Mutational analysis of a nanobody modelled against plastocyanin

The starting design was a 119-residue nanobody (VHH) that took up no reliable position on its target, plastocyanin. All structures and all changes in binding described here were computed, and none was checked by measurement.

Target sequence: MPISLTKLVSAGATAVTLAAATAATAQTHDVVIFDDAFFPAVIYVDAGDELRFVNNASAARNVSAGDGSWSSGTLETGSSFSQTVEANSQVTFIGTSLGENPKSYSGEISFDPAPLSE

Starting nanobody: EVQLVESGGGLVQPGGSLTLSCAASGSFDRINIMAWYRQAPGKKRELVAGISDQGQTIYMDSVKGRFTISRDNAKNSVYLQMNSLRAEDTAVYYCAAEVTYRGVFRIYWGQGTLVTVSS

Co-folded model of the target and the binder:
């Protein structure tokens, strides 16, 4: 008498299907553009976070990476521009006024833990 | 190093008013922005209002028309006039300053002042 039917592989798989966990939520960091400054000018981030630049200046501005890897283009007053932070992102970003005598100002991101505010 | 000292918090009835004050002292080349944040229990700290050294302002939507931020650059001080206060304005209010010193930007925080809006 034949016996041992091998366990067909189809037996006994308890399919533990965990619902796909939602990925950890990336944080959005708001950065306000004033006429000649960013607020905050130093943003502490993790890779995958988003920077949202909101132009509160009196006129259009450009915000771009210090190495040119991204740019908002012309960002009108009241408009916003979002940029995802990548692990190898340039840490400096530059705001530039538009027009005959453009002015520039800078801000930076840091992947370090935020320092104690003392 | 910069120190920020807040004052003016307290208990107030709904519809009432308070003025918050904050003075900065210490070593800096420029205080670019002064701002007020608040944090209610169980919530994230949120920007309430900010003002640049050029007088530009920003307000969160829920306080527009009720709160007014102002700044005295000679005293390195910022003020928040809070009118028509509501229960949801109850929070610890923090002064913040974005400072430039020798080309480096830093944000300094005060210790906070409690505002309670309750009957």

Residues are numbered sequentially along each chain, not by an antibody scheme. Each round mutated the best design so far, called the parent, and was compared with it.

Round 1. Q56E replaced a neutral amide in the binder's CDR2 with an acid of similar size. Without a settled pose, Gln56 had no assignable partners. Predicted binding was weaker, and the mutation was dropped. The variant could not be placed either, so no contact explained the loss.

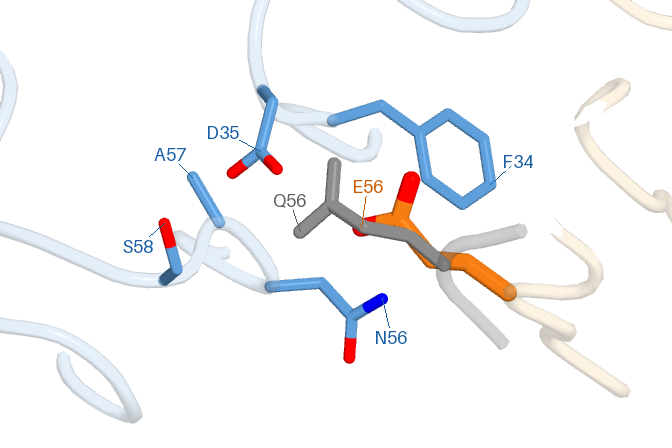
Q56E near target Phe34, Asp35 and Asn56, with the old side chain gray, the new one orange and target residues blue. Dashes in these pictures mark polar contacts in a single prediction; the discussion ignores those that don't recur across predictions.

Round 2. S52L+I58S+Y108N enlarged Ser52 and shortened Ile58 in CDR2, and removed the aromatic ring of Tyr108 in CDR3. None had defined contacts. The combination was predicted to bind more weakly and was discarded. Its placement remained uncertain, and the three effects could not be separated.

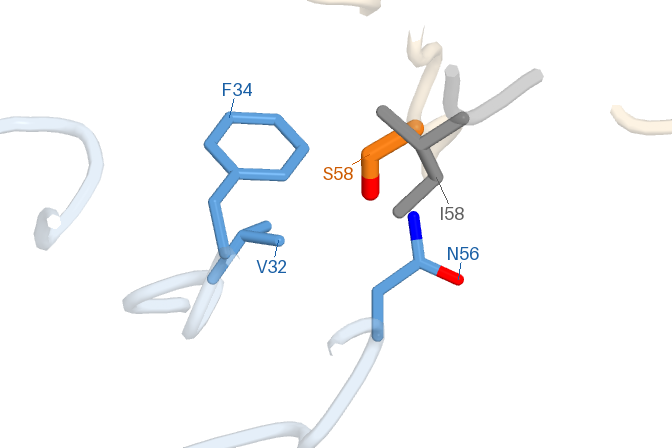
I58S beside target Val32, Phe34 and Asn56.

Round 3. E98D kept the charge of CDR3 Glu98, whose partners were unknown, but shortened it by one methylene. Modelled binding weakened, leaving the parent unchanged. No dependable pose emerged from which to infer a cause.

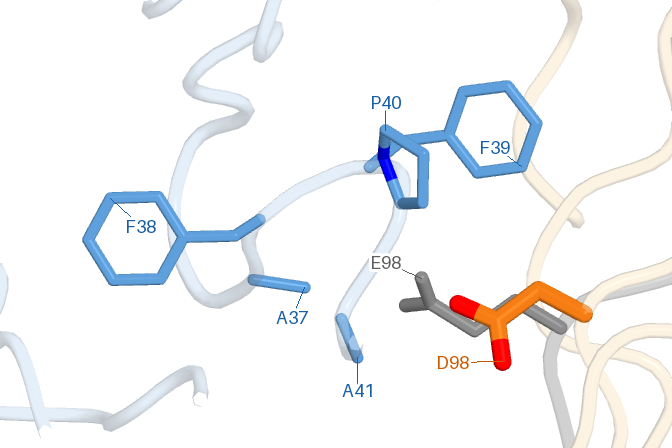
E98D with target Phe39, Pro40 and Ala41.

Round 4. Q56R put a long, positively charged side chain in place of Gln56, still without known contacts. The variant was set aside with weaker predicted binding. It too lacked a defined pose. Neither charge had helped at this position in the starting background, for reasons the models did not reveal.

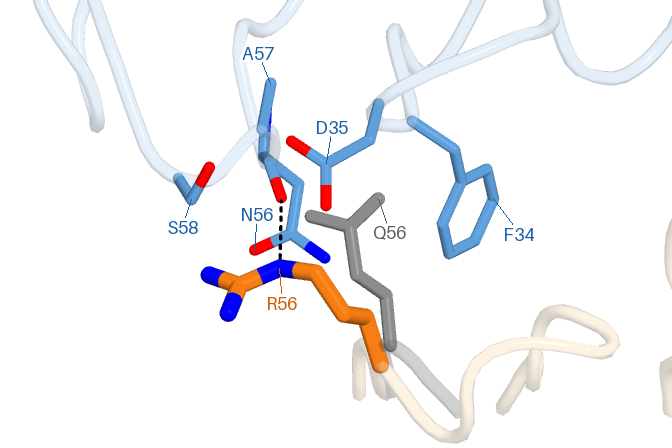
Q56R near target Phe34, Asp35 and Asn56.

Round 5. I33V+S52T took one carbon from Ile33 in CDR1 and added one to Ser52 in CDR2, neither of which had established partners. Predicted binding was stronger, and both mutations were carried forward. The nanobody now adopted a defined pose, with Val33 against target Phe34 and Phe39 and Thr52 against target Phe34. Two compact, beta-branched side chains probably made a good seat for these rings, although neither mutation could be credited alone.

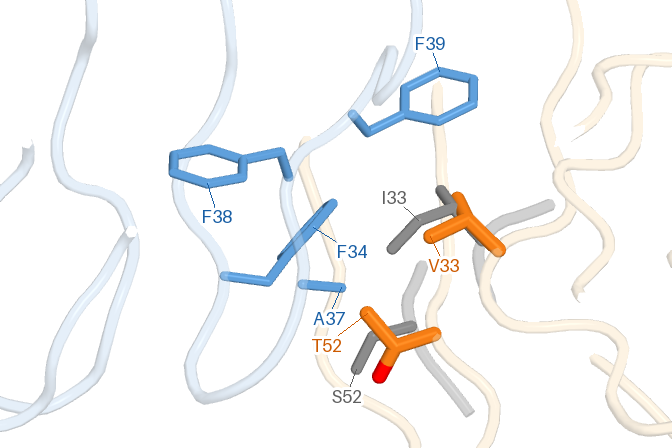
I33V+S52T with target Phe34, Ala37, Phe38 and Phe39.

Round 6. R30K+I58L made two conservative exchanges. Arg30 in CDR1 had no persistent target contact, whereas Ile58 lay against target Val32, Phe34 and Asn56. The pair weakened computed binding and was not kept. The pose became uncertain again. Altered branching at position 58 may have spoiled the packing, but an indirect effect of Lys30 could not be excluded.

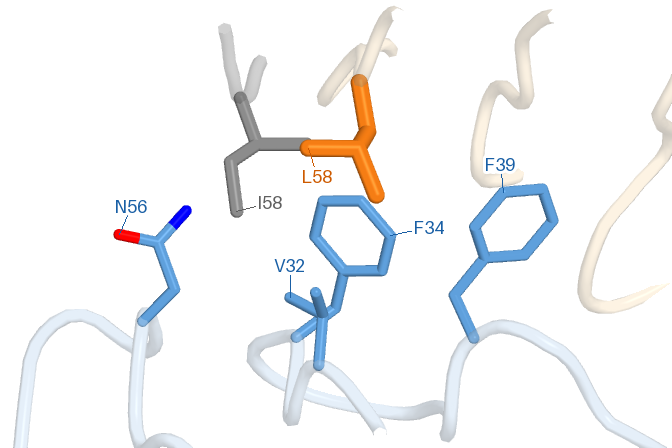
I58L among target Val32, Phe34, Phe39 and Asn56.

Round 7. T52V+I58W+F105H changed three interface residues. Thr52 had touched target Phe34, Ile58 had touched target Val32, Phe34 and Asn56, and Phe105 in CDR3 had rested on target Ala41. Binding was predicted to be much weaker, so the parent stood. The variant had no reliable placement. Loss of the threonine hydroxyl, the bulk of tryptophan and the polarity of histidine were all possible causes.

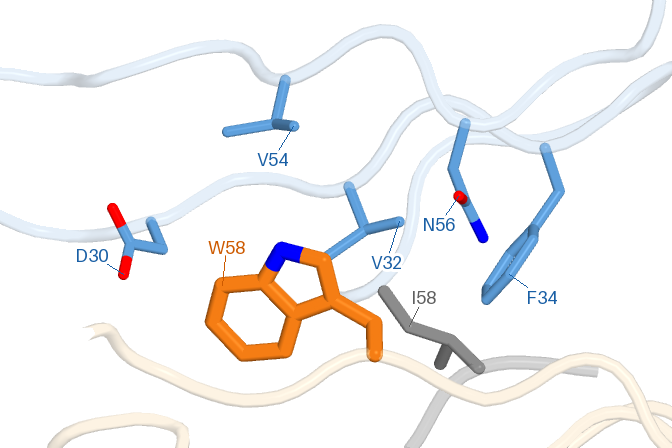
I58W with target Val32, Phe34, Val54 and Asn56.

Round 8. I107L moved the branch point of Ile107, a CDR3 residue lying against target Pro40. This gave stronger predicted binding, and the variant became the parent. The pose shifted, and Leu107 met target Phe39. Leucine, which branches farther from the backbone, may have fitted better against the aromatic ring that binder Val33 had already engaged.

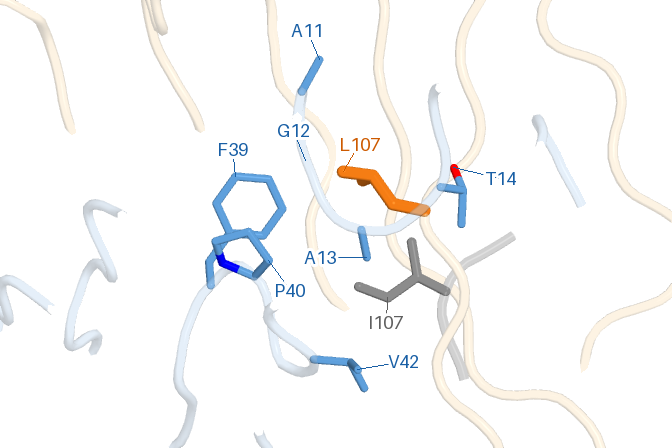
I107L beside target Phe39, Pro40 and Val42.

Round 9. I58Y introduced a phenol ring where Ile58 contacted target Val32, Phe34 and Asn56. Predicted binding became much stronger, and the mutation was retained. Tyr58 kept the same three partners, while binder framework residue Leu47 gained a contact with target Phe39. A flat ring probably covered this largely nonpolar patch more fully than isoleucine, and may have helped the rest of the nanobody settle against the target.

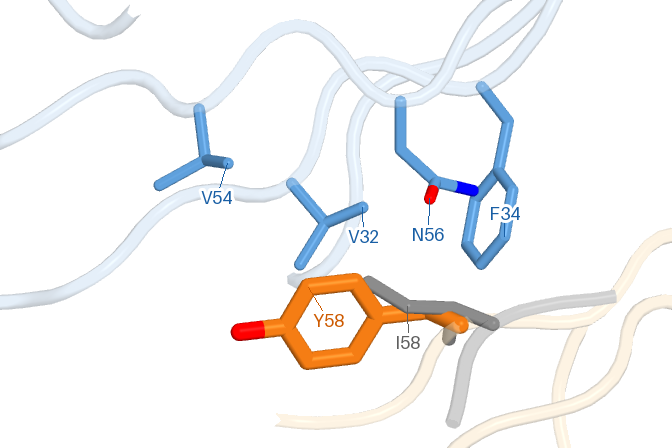
I58Y with target Val32, Phe34, Val54 and Asn56.

Round 10. A35I enlarged Ala35 of CDR1, which touched target Phe39. The model gave much weaker binding, and alanine was kept. The variant could no longer be placed with confidence. A methyl group probably filled the available space next to the target ring, so that extra hydrophobic bulk obstructed the fit.

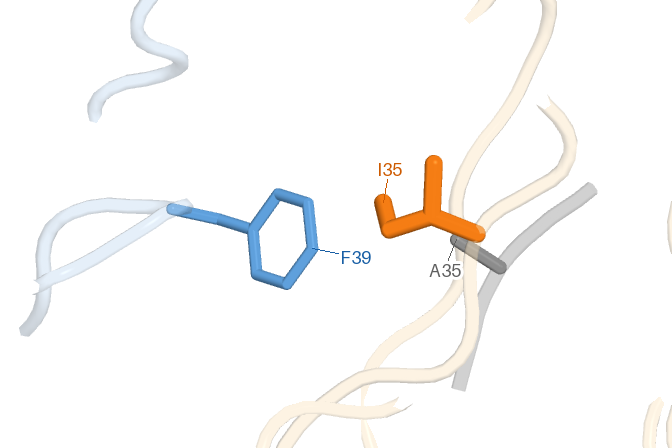
A35I next to target Phe39.

Round 11. Y58F removed the hydroxyl from Tyr58, which covered target Val32, Phe34 and Asn56. Predicted binding was essentially unchanged, and the parent kept tyrosine. Phe58 met the same three residues, suggesting that the ring supplied most of the benefit at this position and that the hydroxyl mattered little.

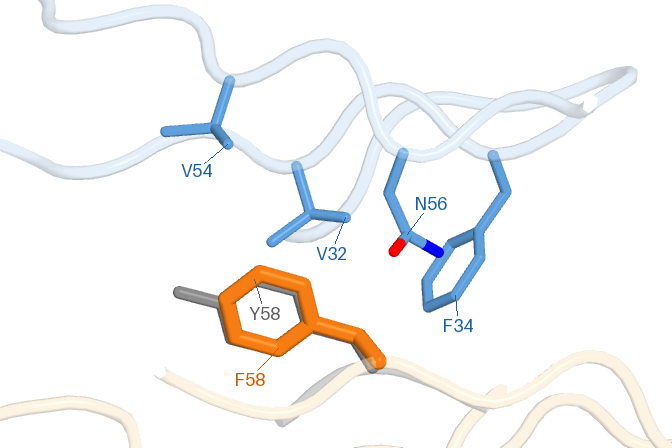
Y58F against target Val32, Phe34, Val54 and Asn56.

Round 12. I31V+Q56E shortened Ile31 in CDR1, which had no lasting target contact, and made position 56 acidic. Gln56 had lain against target Phe34 and Asp35 and hydrogen-bonded to the backbones of target Asp35 and Asn56. Computed binding stayed about level, and neither mutation was adopted. Val31 likewise found no steady partner. Glu56 preserved the packing and the bond to Asp35, but lost the bond to Asn56 and brought its negative charge close to that of Asp35. These apparent costs were presumably small or offset elsewhere.

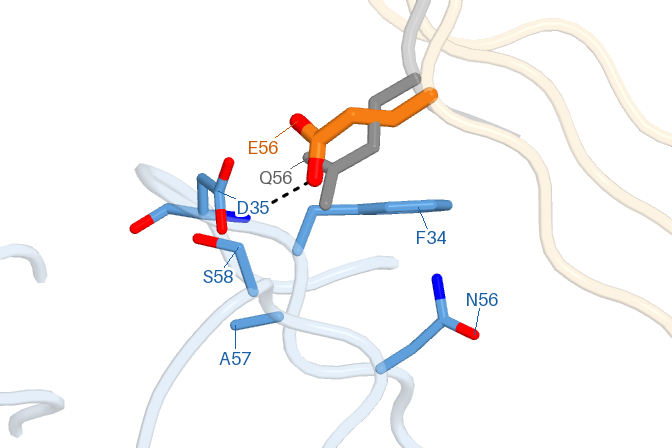
Q56E with target Phe34, Asp35, Asn56 and Ala57.

Round 13. Q56N+Y58I shortened Gln56, with its two hydrogen bonds to the target backbone, and restored isoleucine where Tyr58 met target Val32, Phe34 and Asn56. Much weaker binding was predicted, and the pair was rejected. No defined pose survived. Losing the ring probably undid the gain of round 9. However, the round 8 design had held a pose with Ile58 and differed from this variant only at position 56, suggesting that asparagine also did harm, perhaps through its shorter reach.

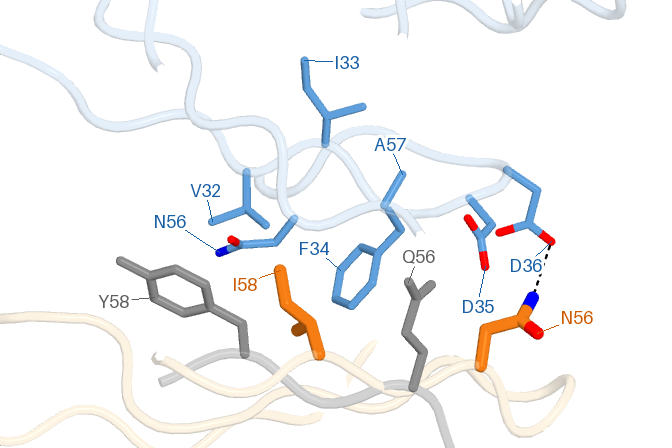
Q56N+Y58I near target Val32, Phe34, Asp35 and Asn56.

Round 14. E98M substituted a nonpolar chain for Glu98, which lay along target Phe39, Pro40 and Ala41 and hydrogen-bonded to the Ala41 backbone. The mutation left predicted binding much weaker and was dropped. Met98 touched all three residues but lacked the hydrogen bond, and binder Trp109 traded its contact with target Ser117 for one with Leu116. Packing alone seemed insufficient here, probably because the target backbone amide needed a good acceptor.

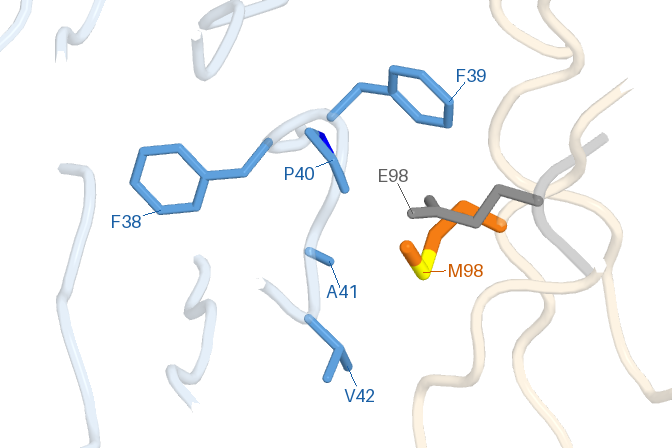
E98M alongside target Phe39, Pro40 and Ala41.

Round 15. Q56E+E98D+F105I altered both CDR2 and CDR3. Gln56 had bonded to the backbones of target Asp35 and Asn56, Glu98 had spanned target Phe39 to Ala41, and Phe105 had touched target Ala41. Together the mutations strengthened predicted binding, and all three entered the parent. Glu56 behaved as in round 12, again close to the like charge of target Asp35. Asp98 packed only against target Phe39 but kept the Ala41 backbone bond, and Ile105 maintained the contact with Ala41. Binder Trp109 lost target Ser117. These contacts did not explain the gain, and no single mutation could be credited. Q56E and E98D had each been unfavorable in the starting design, so their effects may have depended on the surrounding sequence.

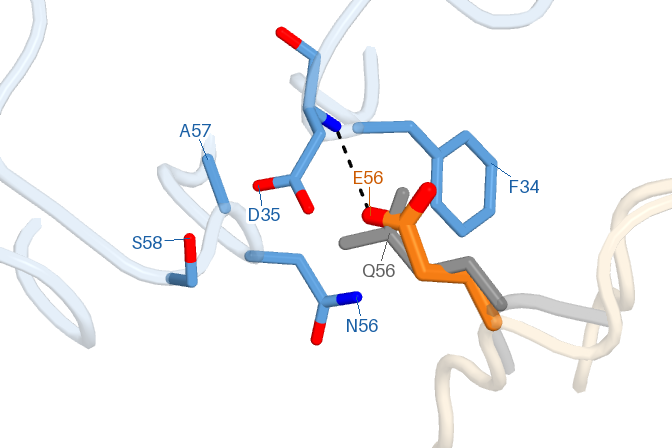
Q56E beside target Phe34, Asp35, Asn56 and Ser58.

Round 16. D98F+I105L put an aromatic ring in place of Asp98, which touched target Phe39 and bonded to the Ala41 backbone, and rebranched Ile105 beside target Ala41. The variant was discarded, its modelled binding being much weaker. It had no trustworthy pose. Phenylalanine's side chain could not replace the aspartate hydrogen bond, a likely cause in view of round 14, although Leu105 may also have contributed.

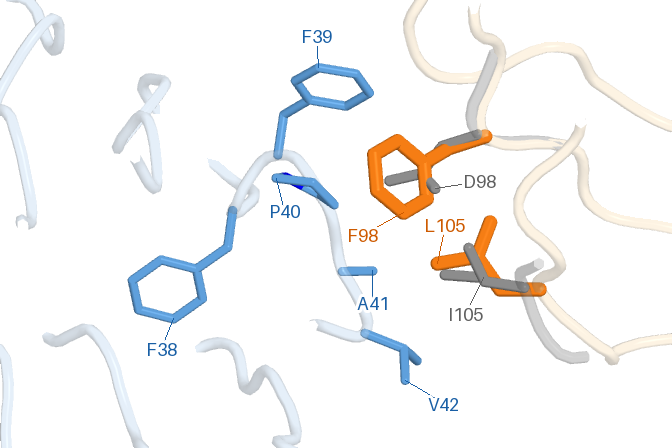
D98F+I105L laid onto the parent's pose, with target Phe39, Pro40 and Ala41.

Round 17. Y58R exchanged the ring lying on target Val32, Phe34 and Asn56 for a flexible, positively charged chain. Predicted binding weakened sharply, and Tyr58 stayed. Arg58 reached the same residues, but binder Leu47 lost the contact with target Phe39 that had appeared in round 9. Arginine was probably a poor match for this mostly nonpolar surface, even though it touched the same partners.

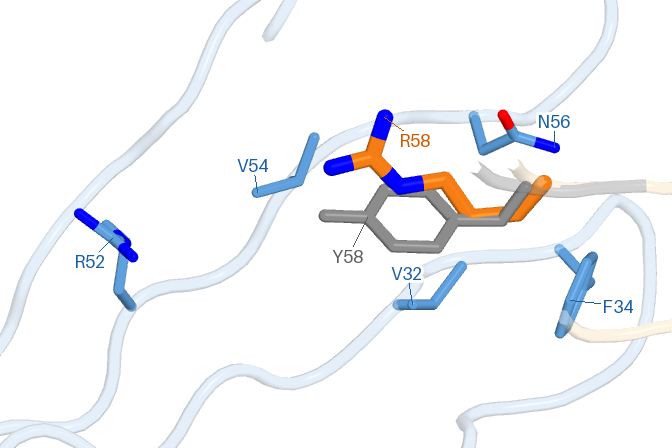
Y58R with target Val32, Phe34, Arg52 and Asn56.

Round 18. D98Y replaced only Asp98, the partner of target Phe39 and the Ala41 backbone. The prediction was for much weaker binding, and the parent was retained. The nanobody again lost its defined placement. Although tyrosine can form hydrogen bonds, its hydroxyl sits at the far end of a bulky ring and probably could not stand in for a compact carboxylate.

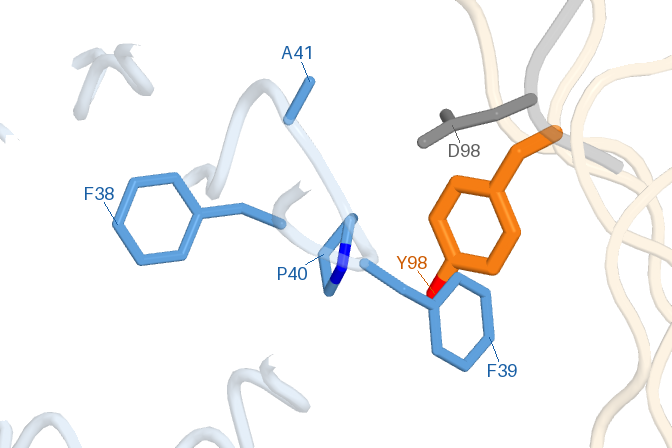
D98Y near target Phe38, Phe39, Pro40 and Ala41.

The best design overall was that of round 15, carrying I33V+S52T+Q56E+I58Y+E98D+F105I+I107L. It had a confidently modelled interface and much stronger predicted binding than the starting nanobody.

Final sequence: EVQLVESGGGLVQPGGSLTLSCAASGSFDRINVMAWYRQAPGKKRELVAGITDQGETYYMDSVKGRFTISRDNAKNSVYLQMNSLRAEDTAVYYCAADVTYRGVIRLYWGQGTLVTVSS

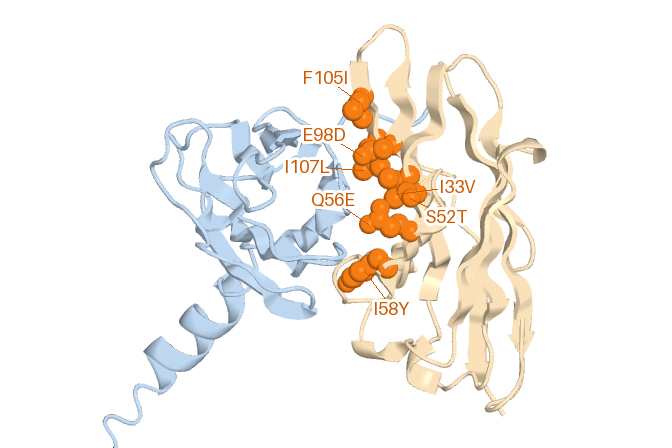
The whole final complex, with the target pale blue, the binder pale orange and side chains that differ from the start as orange spheres.

The predictions favored a closely fitted, largely nonpolar surface around two target rings, Phe34 and Phe39. Target Phe39 was met by binder Val33, Ala35 and Leu107, together with framework Tyr37 and Leu47. Here a small residue suited position 35, and leucine was preferred to isoleucine at 107. Target Phe34 was met by the compact binder pair Val33 and Thr52 and by a single aromatic ring at position 58, where tyrosine and phenylalanine served about equally and also covered target Val32 and Asn56.

The favored hydrogen bonds mostly engaged the target backbone. The clearest preference was for an acid at binder position 98, aspartate or glutamate, bonded to target Ala41, with a hydrophobic residue at binder position 105 touching the same alanine. Once a pose was established, binder position 56 accommodated glutamine or glutamate, both long enough to reach the backbone of target Asp35. Further bonds, not probed by mutation, joined binder Lys44 to the backbone of target Ala26 and the backbone of binder Thr57 to target Asn56. On the binder, the predictions argued against added bulk at 35, asparagine at 56, arginine or an aliphatic chain in place of the ring at 58, and methionine or an aromatic residue in place of the acid at 98.